Fitting a nanobody to a winged helix-turn-helix domain

A tryptophan, with its broad, flat indole ring, is the most distinctive residue of this site. It sits on a helix of the target, a winged helix-turn-helix domain-containing protein from Bacteroidota. Every structure and outcome here is a computer prediction, not a measurement.

Target sequence: MVKLIGTNAGLVWRALSKAGRMSVKELKKETKLRADKELFAAIGWLAKEGKLESEEKDSEIYFWLS

Starting nanobody: QVQLVESGGGLVQAEGSLRLSCLVSGDTDFDVQKGWYRQAPGKQREFVARIYGNGKTEYADSVRGRFTISKDNSKKTLYLQMGSLQPEDTAVYYCRLLAFDSYWGQGTQVTVSS

Predicted structure:
């Protein structure tokens, strides 16, 4: 589980590094992490590392690298 | 190790132009978010411009329309073309590579005289 989360965090990081700001929907598509549990565990890993910023707009959550 | 080396700084008159370069060497992925920051005396380091792996760019409002960020993946080099320079652009300019670890260059001085 922990190693999978680290791998998935790498996918999210790479998507944001390549294309910039993304919504949750865009991140699911780009990373192919379809389950909220998988995606948000990866996001949580990056947030704990201080790698992410976020905002909520129009009921969507957006992320980008800090 | 990873090194970022800025060049192209110097003294230039107002309304002049400079082109900064940042050569990235070492074992790291260059196809990541990267950019330029600057620090004027007595001020905090501030964002100037960034470019993403896919080529999308973003600029600070203070430089939009005057500066252009670009990259050459084959040379692992990041550029900043600075036009219409003003005295308030005087600062040390730093390149940043936002790989998983963030890497910074040592900076290059840009001085714009009136």
């Amino acid at each position: 589980m922990v190693k999978l989360i680290g791998t998935n965090a790498g996918l999210v990081w790479r998507a944001l590094s390549k294309a910039g700001r993304m919504s949750v929907k865009e991140l699911k598509k780009e990373t192919k992490l379809r389950a909220d549990k998988e995606l948000f565990a990866a996001i949580g890993w990056l947030a704990k590392e201080g790698k992410l910023e976020s905002e909520e707009k129009d009921s969507e959550i957006y992320f980008w690298l800090s | 190790q990873v090194q970022l080396v800025e060049s192209g700084g110097g003294l230039v008159q107002a309304e002049g132009s400079l082109r900064l370069s940042c050569l990235v060497s070492g074992d790291t992925d260059f196809d990541v978010q990267k950019g330029w920051y600057r620090q004027a005396p007595g001020k905090q380091r501030e964002f100037v411009a960034r470019i993403y792996g896919n080529g999308k760019t973003e600029y600070a409002d203070s430089v939009r329309g005057r500066f252009t960020i670009s990259k050459d993946n084959s040379k692992k080099t990041l550029y900043l073309q600075m036009g219409s320079l003003q005295p308030e652009d005087t600062a040390v300019y730093y390149c940043r590579l936002l790989a998983f670890d963030s890497y910074w260059g040592q900076g290059t001085q840009v001085t714009v005289s009136s």

Residues are numbered sequentially along each chain, not by an antibody scheme. At the start, the binder's V32 in CDR1 and F100 in CDR3 rest against that tryptophan, the target's W13. CDR2 lies along the target's S17, K18, A19 and G20, where the helix ends in a loop, while the binder's R96 and L98 reach the target's S66 and L65. All mutations are in the binder. Each variant is made from the current lead, the best design so far, and compared with it.

What happens with D31E in CDR1 and N54Y in CDR2? Predicted binding is about the same, so the starting design stays. D31 forms a salt bridge with the target's K18, whereas the longer E31 hydrogen-bonds to it through its own backbone. Y54 keeps the backbone bond to K18 and adds contact with A19. A loss and a gain may be canceling out.

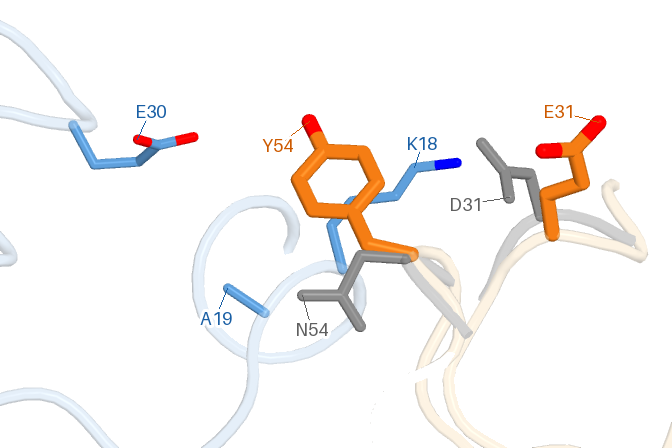
D31E and N54Y are shown with old side chains in gray, new ones in orange, and the target's K18, A19 and E30 in blue. Throughout, dashed lines are the polar contacts of just the one model drawn; some don't hold up in repeat predictions, and the text doesn't count them.

How does Y52H in CDR2 fare? It is predicted to bind worse. Tyrosine lies against the target's A19 and G20, but with histidine no reliable binding pose emerges. A smaller, more polar ring probably covers those small residues less well.

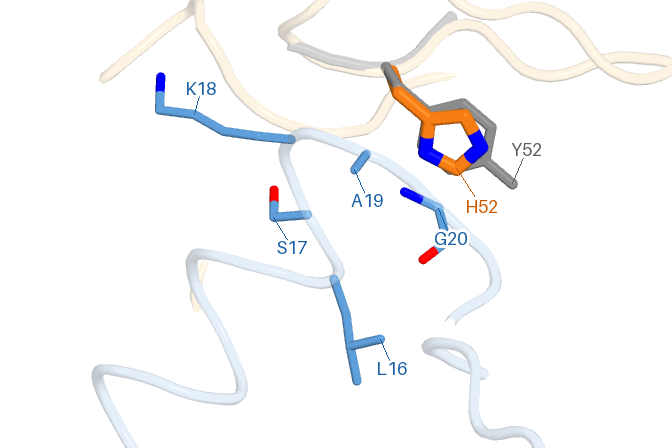
Y52H is shown beside target residues L16 to G20.

What about D29G in CDR1? This mutation is computed to be unfavorable. D29 only grazes the target's R14, yet the glycine variant cannot be placed with confidence. So faint a contact hardly explains that, though glycine may loosen the loop.

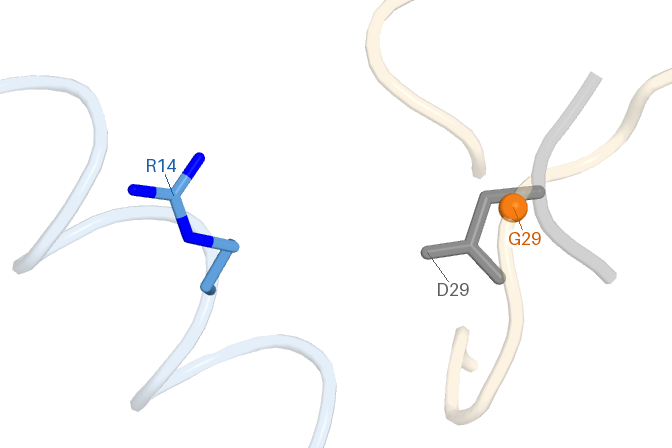
D29G is shown near the target's R14.

What if D29S is paired with F100W in CDR3? The pair is expected to help, and it becomes the current lead. S29 has no lasting contact. W100 keeps phenylalanine's contacts with the target's W13 and K51, including the backbone bond to K51, and extends to L46 and E49. The binder's N54 also gains a hydrogen bond to the K18 backbone, and L98 reaches S66. The larger ring is the likely reason, although neither mutation is tested alone.

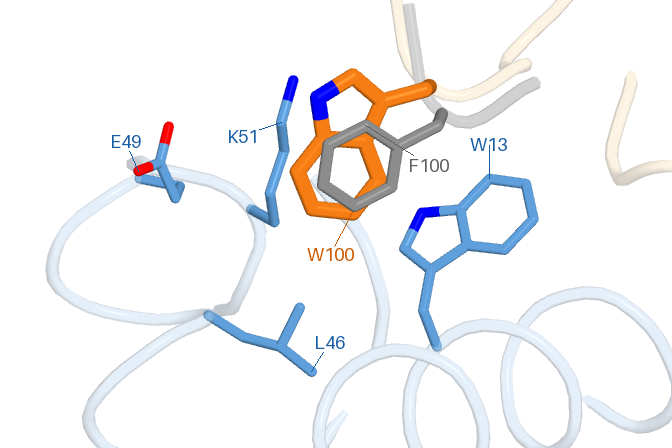
F100W is shown among the target's W13, L46, E49 and K51.

How do Y52R and R96W in CDR3 do together? The variant is predicted to bind far worse. In the lead, Y52 covers the target's K18 to G20 and R96 hydrogen-bonds to the S66 backbone; after the swap there is no trustworthy pose. Positive charge near K18 or added bulk at position 96 could be responsible.

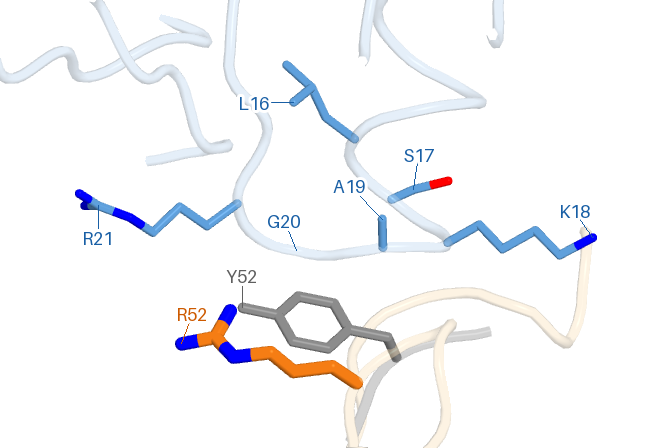
Y52R is shown beside target residues L16 to R21.

And Y52R with its neighbor G53N? This combination is computed to be strongly unfavorable. It replaces both the ring over K18 to G20 and a glycine whose backbone bonds to the target's S17 and K18, leaving the binding mode uncertain. Arginine at 52 is common to this variant and the previous one, which makes it a suspect without isolating it.

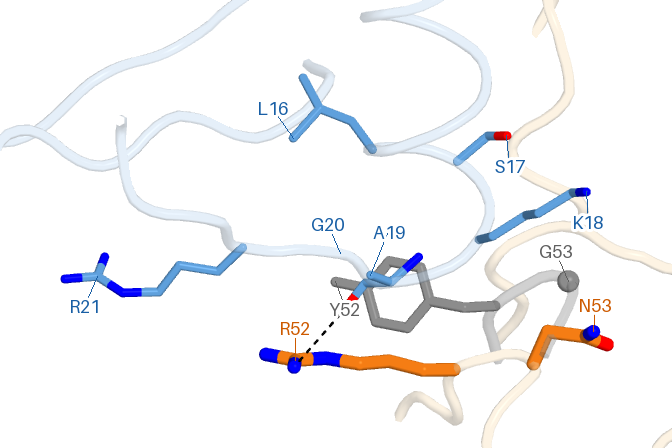
Y52R and G53N are shown along target residues L16 to R21.

What does R96H do by itself? It is predicted to bind better and is carried forward. Arginine's hydrogen bond to the target's S66 backbone disappears, and histidine makes no consistent contact in its place. The contacts do not explain the gain, but that bond is evidently dispensable in the model.

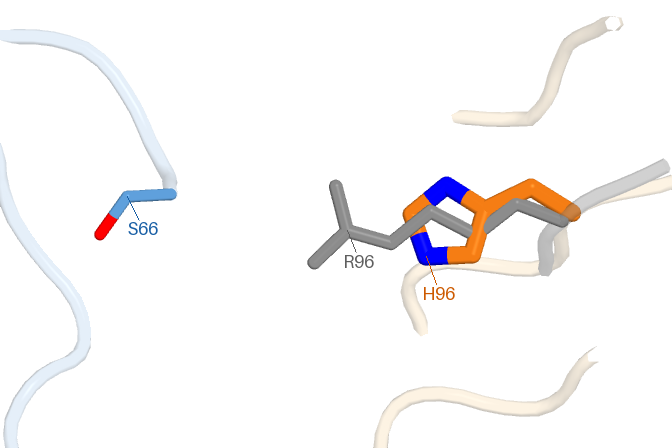
R96H is shown near the target's S66.

What about G53N alone? It is expected to hurt. Glycine makes backbone bonds with both S17 and K18 of the target. Asparagine keeps the K18 bond and leans against that residue, but loses S17, while the binder's N54 loses its side-chain bond to the K18 backbone. Asparagine seems to disturb the alignment of the two chains.

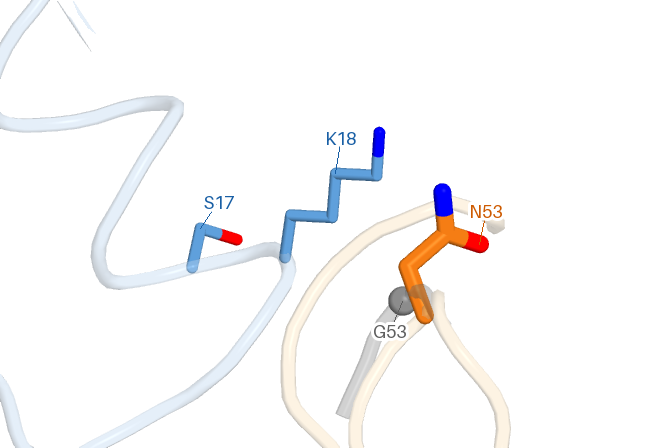
G53N is shown beside the target's S17 and K18.

How does V32T in CDR1 turn out? Binding is predicted to be much worse. Threonine still touches the target's W13, and the binder's Q33 gains a backbone bond with S17, though L98 loses S66. The two side chains have nearly the same shape, so the likely cost is a polar hydroxyl replacing a methyl beside the indole ring.

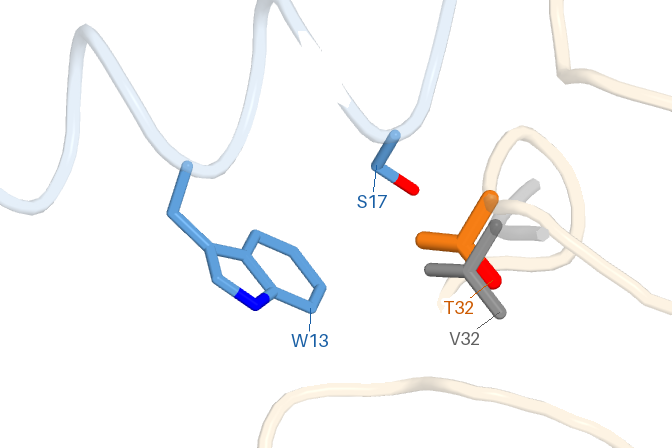
V32T is shown with the target's W13 and S17.

What follows from Y52N with W100Y? Together they are expected to hurt badly. Y52 covers the target's A19 and G20, and W100 spans W13, L46 and K51; with both replaced, the model finds no dependable arrangement. Each mutation shrinks a nonpolar surface, and their effects cannot be separated.

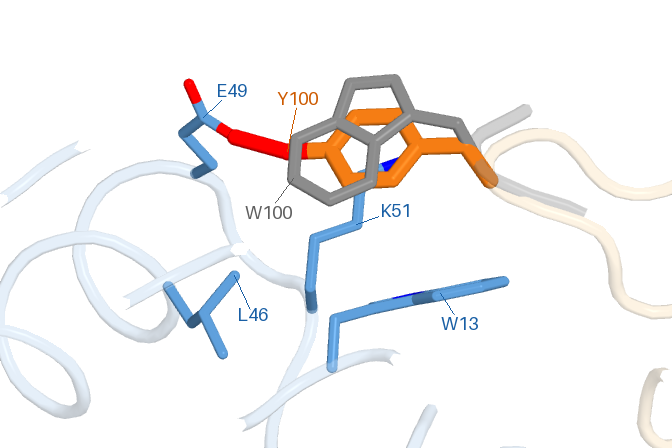
W100Y is shown among the target's W13, L46, E49 and K51.

What of V32L with K56S in CDR2? The pair is computed to be highly unfavorable. Leucine touches the target's W13 as valine does, serine merely brushes A19 as lysine does, and the binder's L98 loses S66. Such small shifts leave the large drop mostly unexplained, though position 32 may be sensitive to shape.

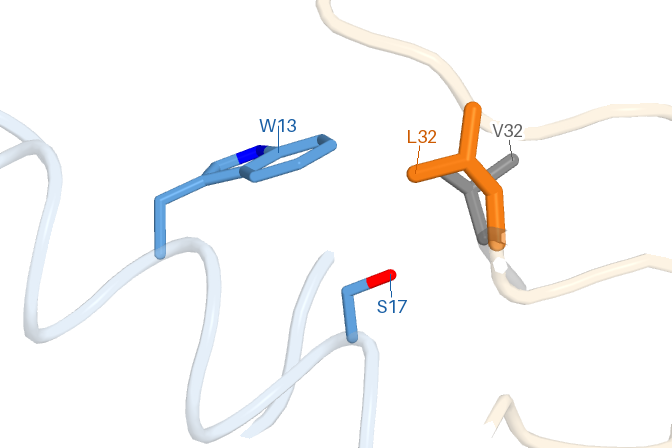
V32L is shown with the target's W13 and S17.

How do Y52F and N54R fare in CDR2? This variant is predicted to bind better and becomes the current lead. F52 contacts the target's K18 as well as A19 and G20, suggesting that tyrosine's hydroxyl is unnecessary. R54 gives up asparagine's side-chain bond to the K18 backbone but forms a salt bridge with the target's E30. The binder's Q33 also gains a backbone bond with S17. Either mutation could account for the improvement.

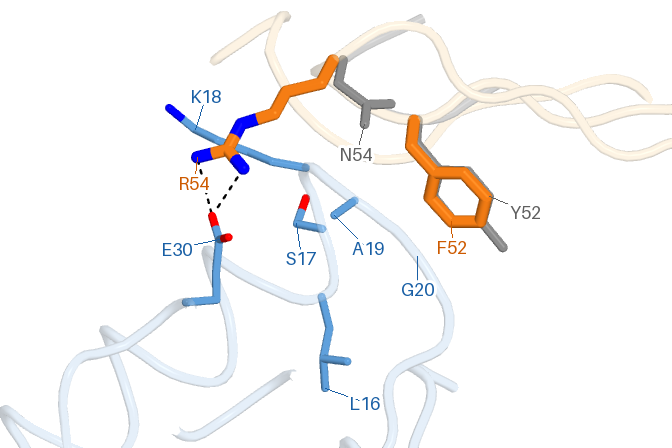
Y52F and N54R are shown with target residues L16 to G20 and E30.

What happens when F52N is combined with A99L in CDR3? The result is computed to be very unfavorable. The ring over the target's K18 to G20 is gone, a bulkier residue replaces an alanine that just skims W13, and no convincing pose remains. Lost coverage and crowding are both plausible causes.

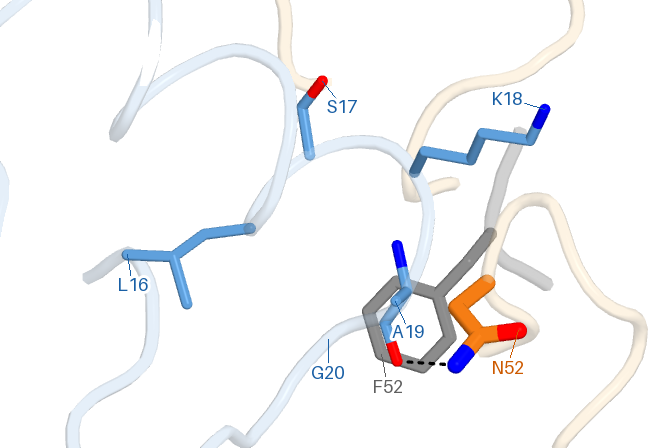
F52N is shown beside target residues L16 to G20.

What about G53T together with R54N, which restores the original asparagine? The pair is expected to help, and both mutations are kept. Unlike asparagine at 53, threonine preserves the backbone bonds to the target's S17 and K18 while adding contact with K18. N54 regains its side-chain bond to the K18 backbone and touches A19, and the binder's K56 bonds to the A19 backbone. The salt bridges from R54 to E30 and from D31 to K18 are lost, as is Q33's recently gained bond. A close fit around the helix end appears to outweigh those charge pairs.

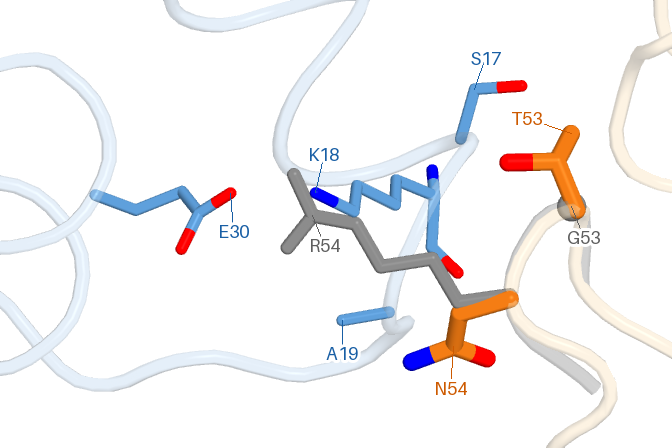
G53T and R54N are shown with the target's S17, K18, A19 and E30.

How does F52Q do? It is predicted to bind worse. Glutamine still contacts the target's K18 to G20 and adds hydrogen bonds to the L16 and S17 backbone, while the binder's N54 loses A19. The new bonds apparently do not make up for a flat, nonpolar ring.

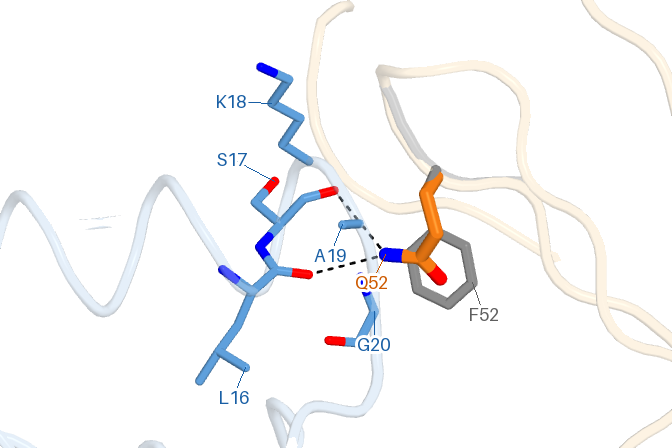
F52Q is shown beside target residues L16 to G20.

What comes of F52A with W100F? These mutations are expected to hurt severely. Alanine removes the ring over the target's K18 to G20, phenylalanine shrinks the one spanning W13, L46, E49 and K51, and the complex is no longer confidently modeled. Both losses may contribute.

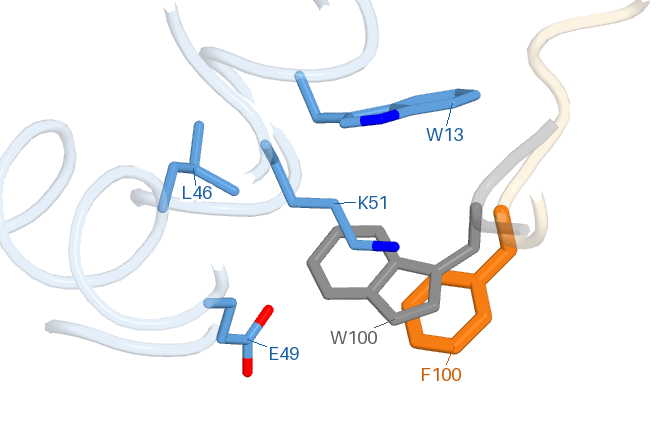
W100F is shown among the target's W13, L46, E49 and K51.

And Q33L in CDR1 with N54Y? The variant is predicted to bind far worse. In the lead, Q33's backbone bonds to the target's S17, and N54 holds K18 through both backbone and side chain; the variant has no credible pose. N54Y appeared earlier in a neutral pair, which casts suspicion on Q33L, but the surrounding loop has changed since then.

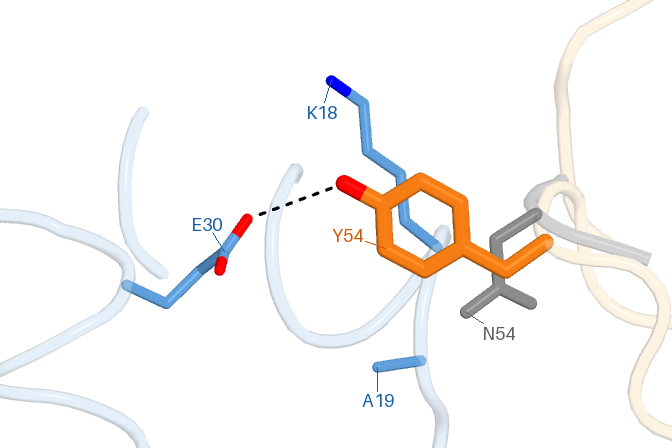
N54Y is shown with the target's K18, A19 and E30.

How do V32I and F52V work out? They are computed to be markedly unfavorable. Valine at 32 lightly touches the target's W13 and S17, whereas isoleucine holds no contact. V52 still meets K18 to G20, but the binder's T53 and N54 lose side-chain contact with K18 and A19, respectively. Q33 trades its backbone bond for side-chain bonds to the L16 and S17 backbone, and the binder's E58 reaches G20. The rearrangement suggests that nonpolar character alone is not enough at one or both positions.

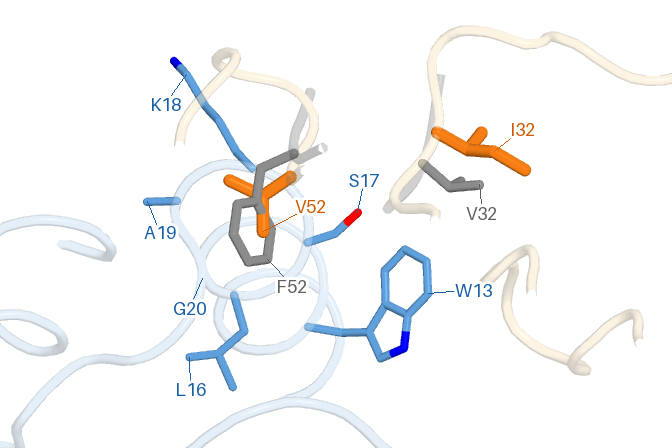
V32I and F52V are shown with the target's W13 and L16 to G20.

The best design overall carries D29S, Y52F, G53T, R96H and F100W. It is predicted to bind far better than the start, with a confidently modeled interface.

Final nanobody: QVQLVESGGGLVQAEGSLRLSCLVSGDTSFDVQKGWYRQAPGKQREFVARIFTNGKTEYADSVRGRFTISKDNSKKTLYLQMGSLQPEDTAVYYCHLLAWDSYWGQGTQVTVSS

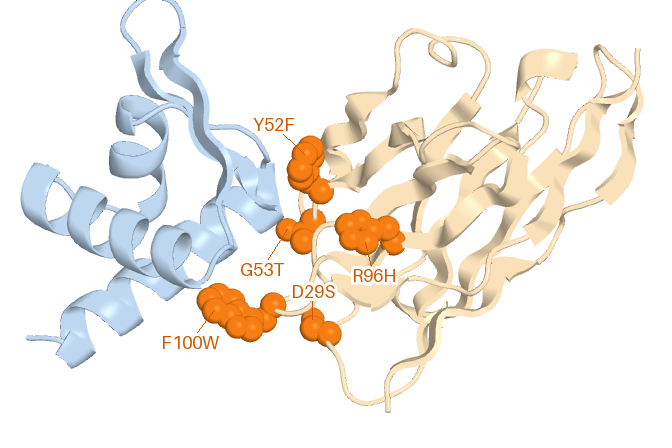
The final complex has the target in pale blue, the binder in pale orange, and side chains that differ from the start as orange spheres.

For this target, the predictions favor covering two patches. At the helix end, from S17 to G20, they favor a phenyl ring at binder position 52, threonine at 53 and asparagine at 54, with hydrogen bonds to the target's backbone from 53, 54 and K56, and Q33 holding S17. Across the target's W13, L46, E49 and K51, they favor a large aromatic side chain, tryptophan, at binder position 100. Nearby, valine is the preferred residue at 32, L98 covers the target's L65 and S66, and histidine is preferred to arginine at 96.

The predictions argue against small, strongly polar or charged residues at 52, asparagine at 53, glycine at 29 and a hydroxyl at 32. Larger side chains at 32 and smaller rings at 100 also look risky, though the evidence comes only from paired mutations. An extra hydrogen bond or salt bridge seems worth less here than a snug fit over both patches.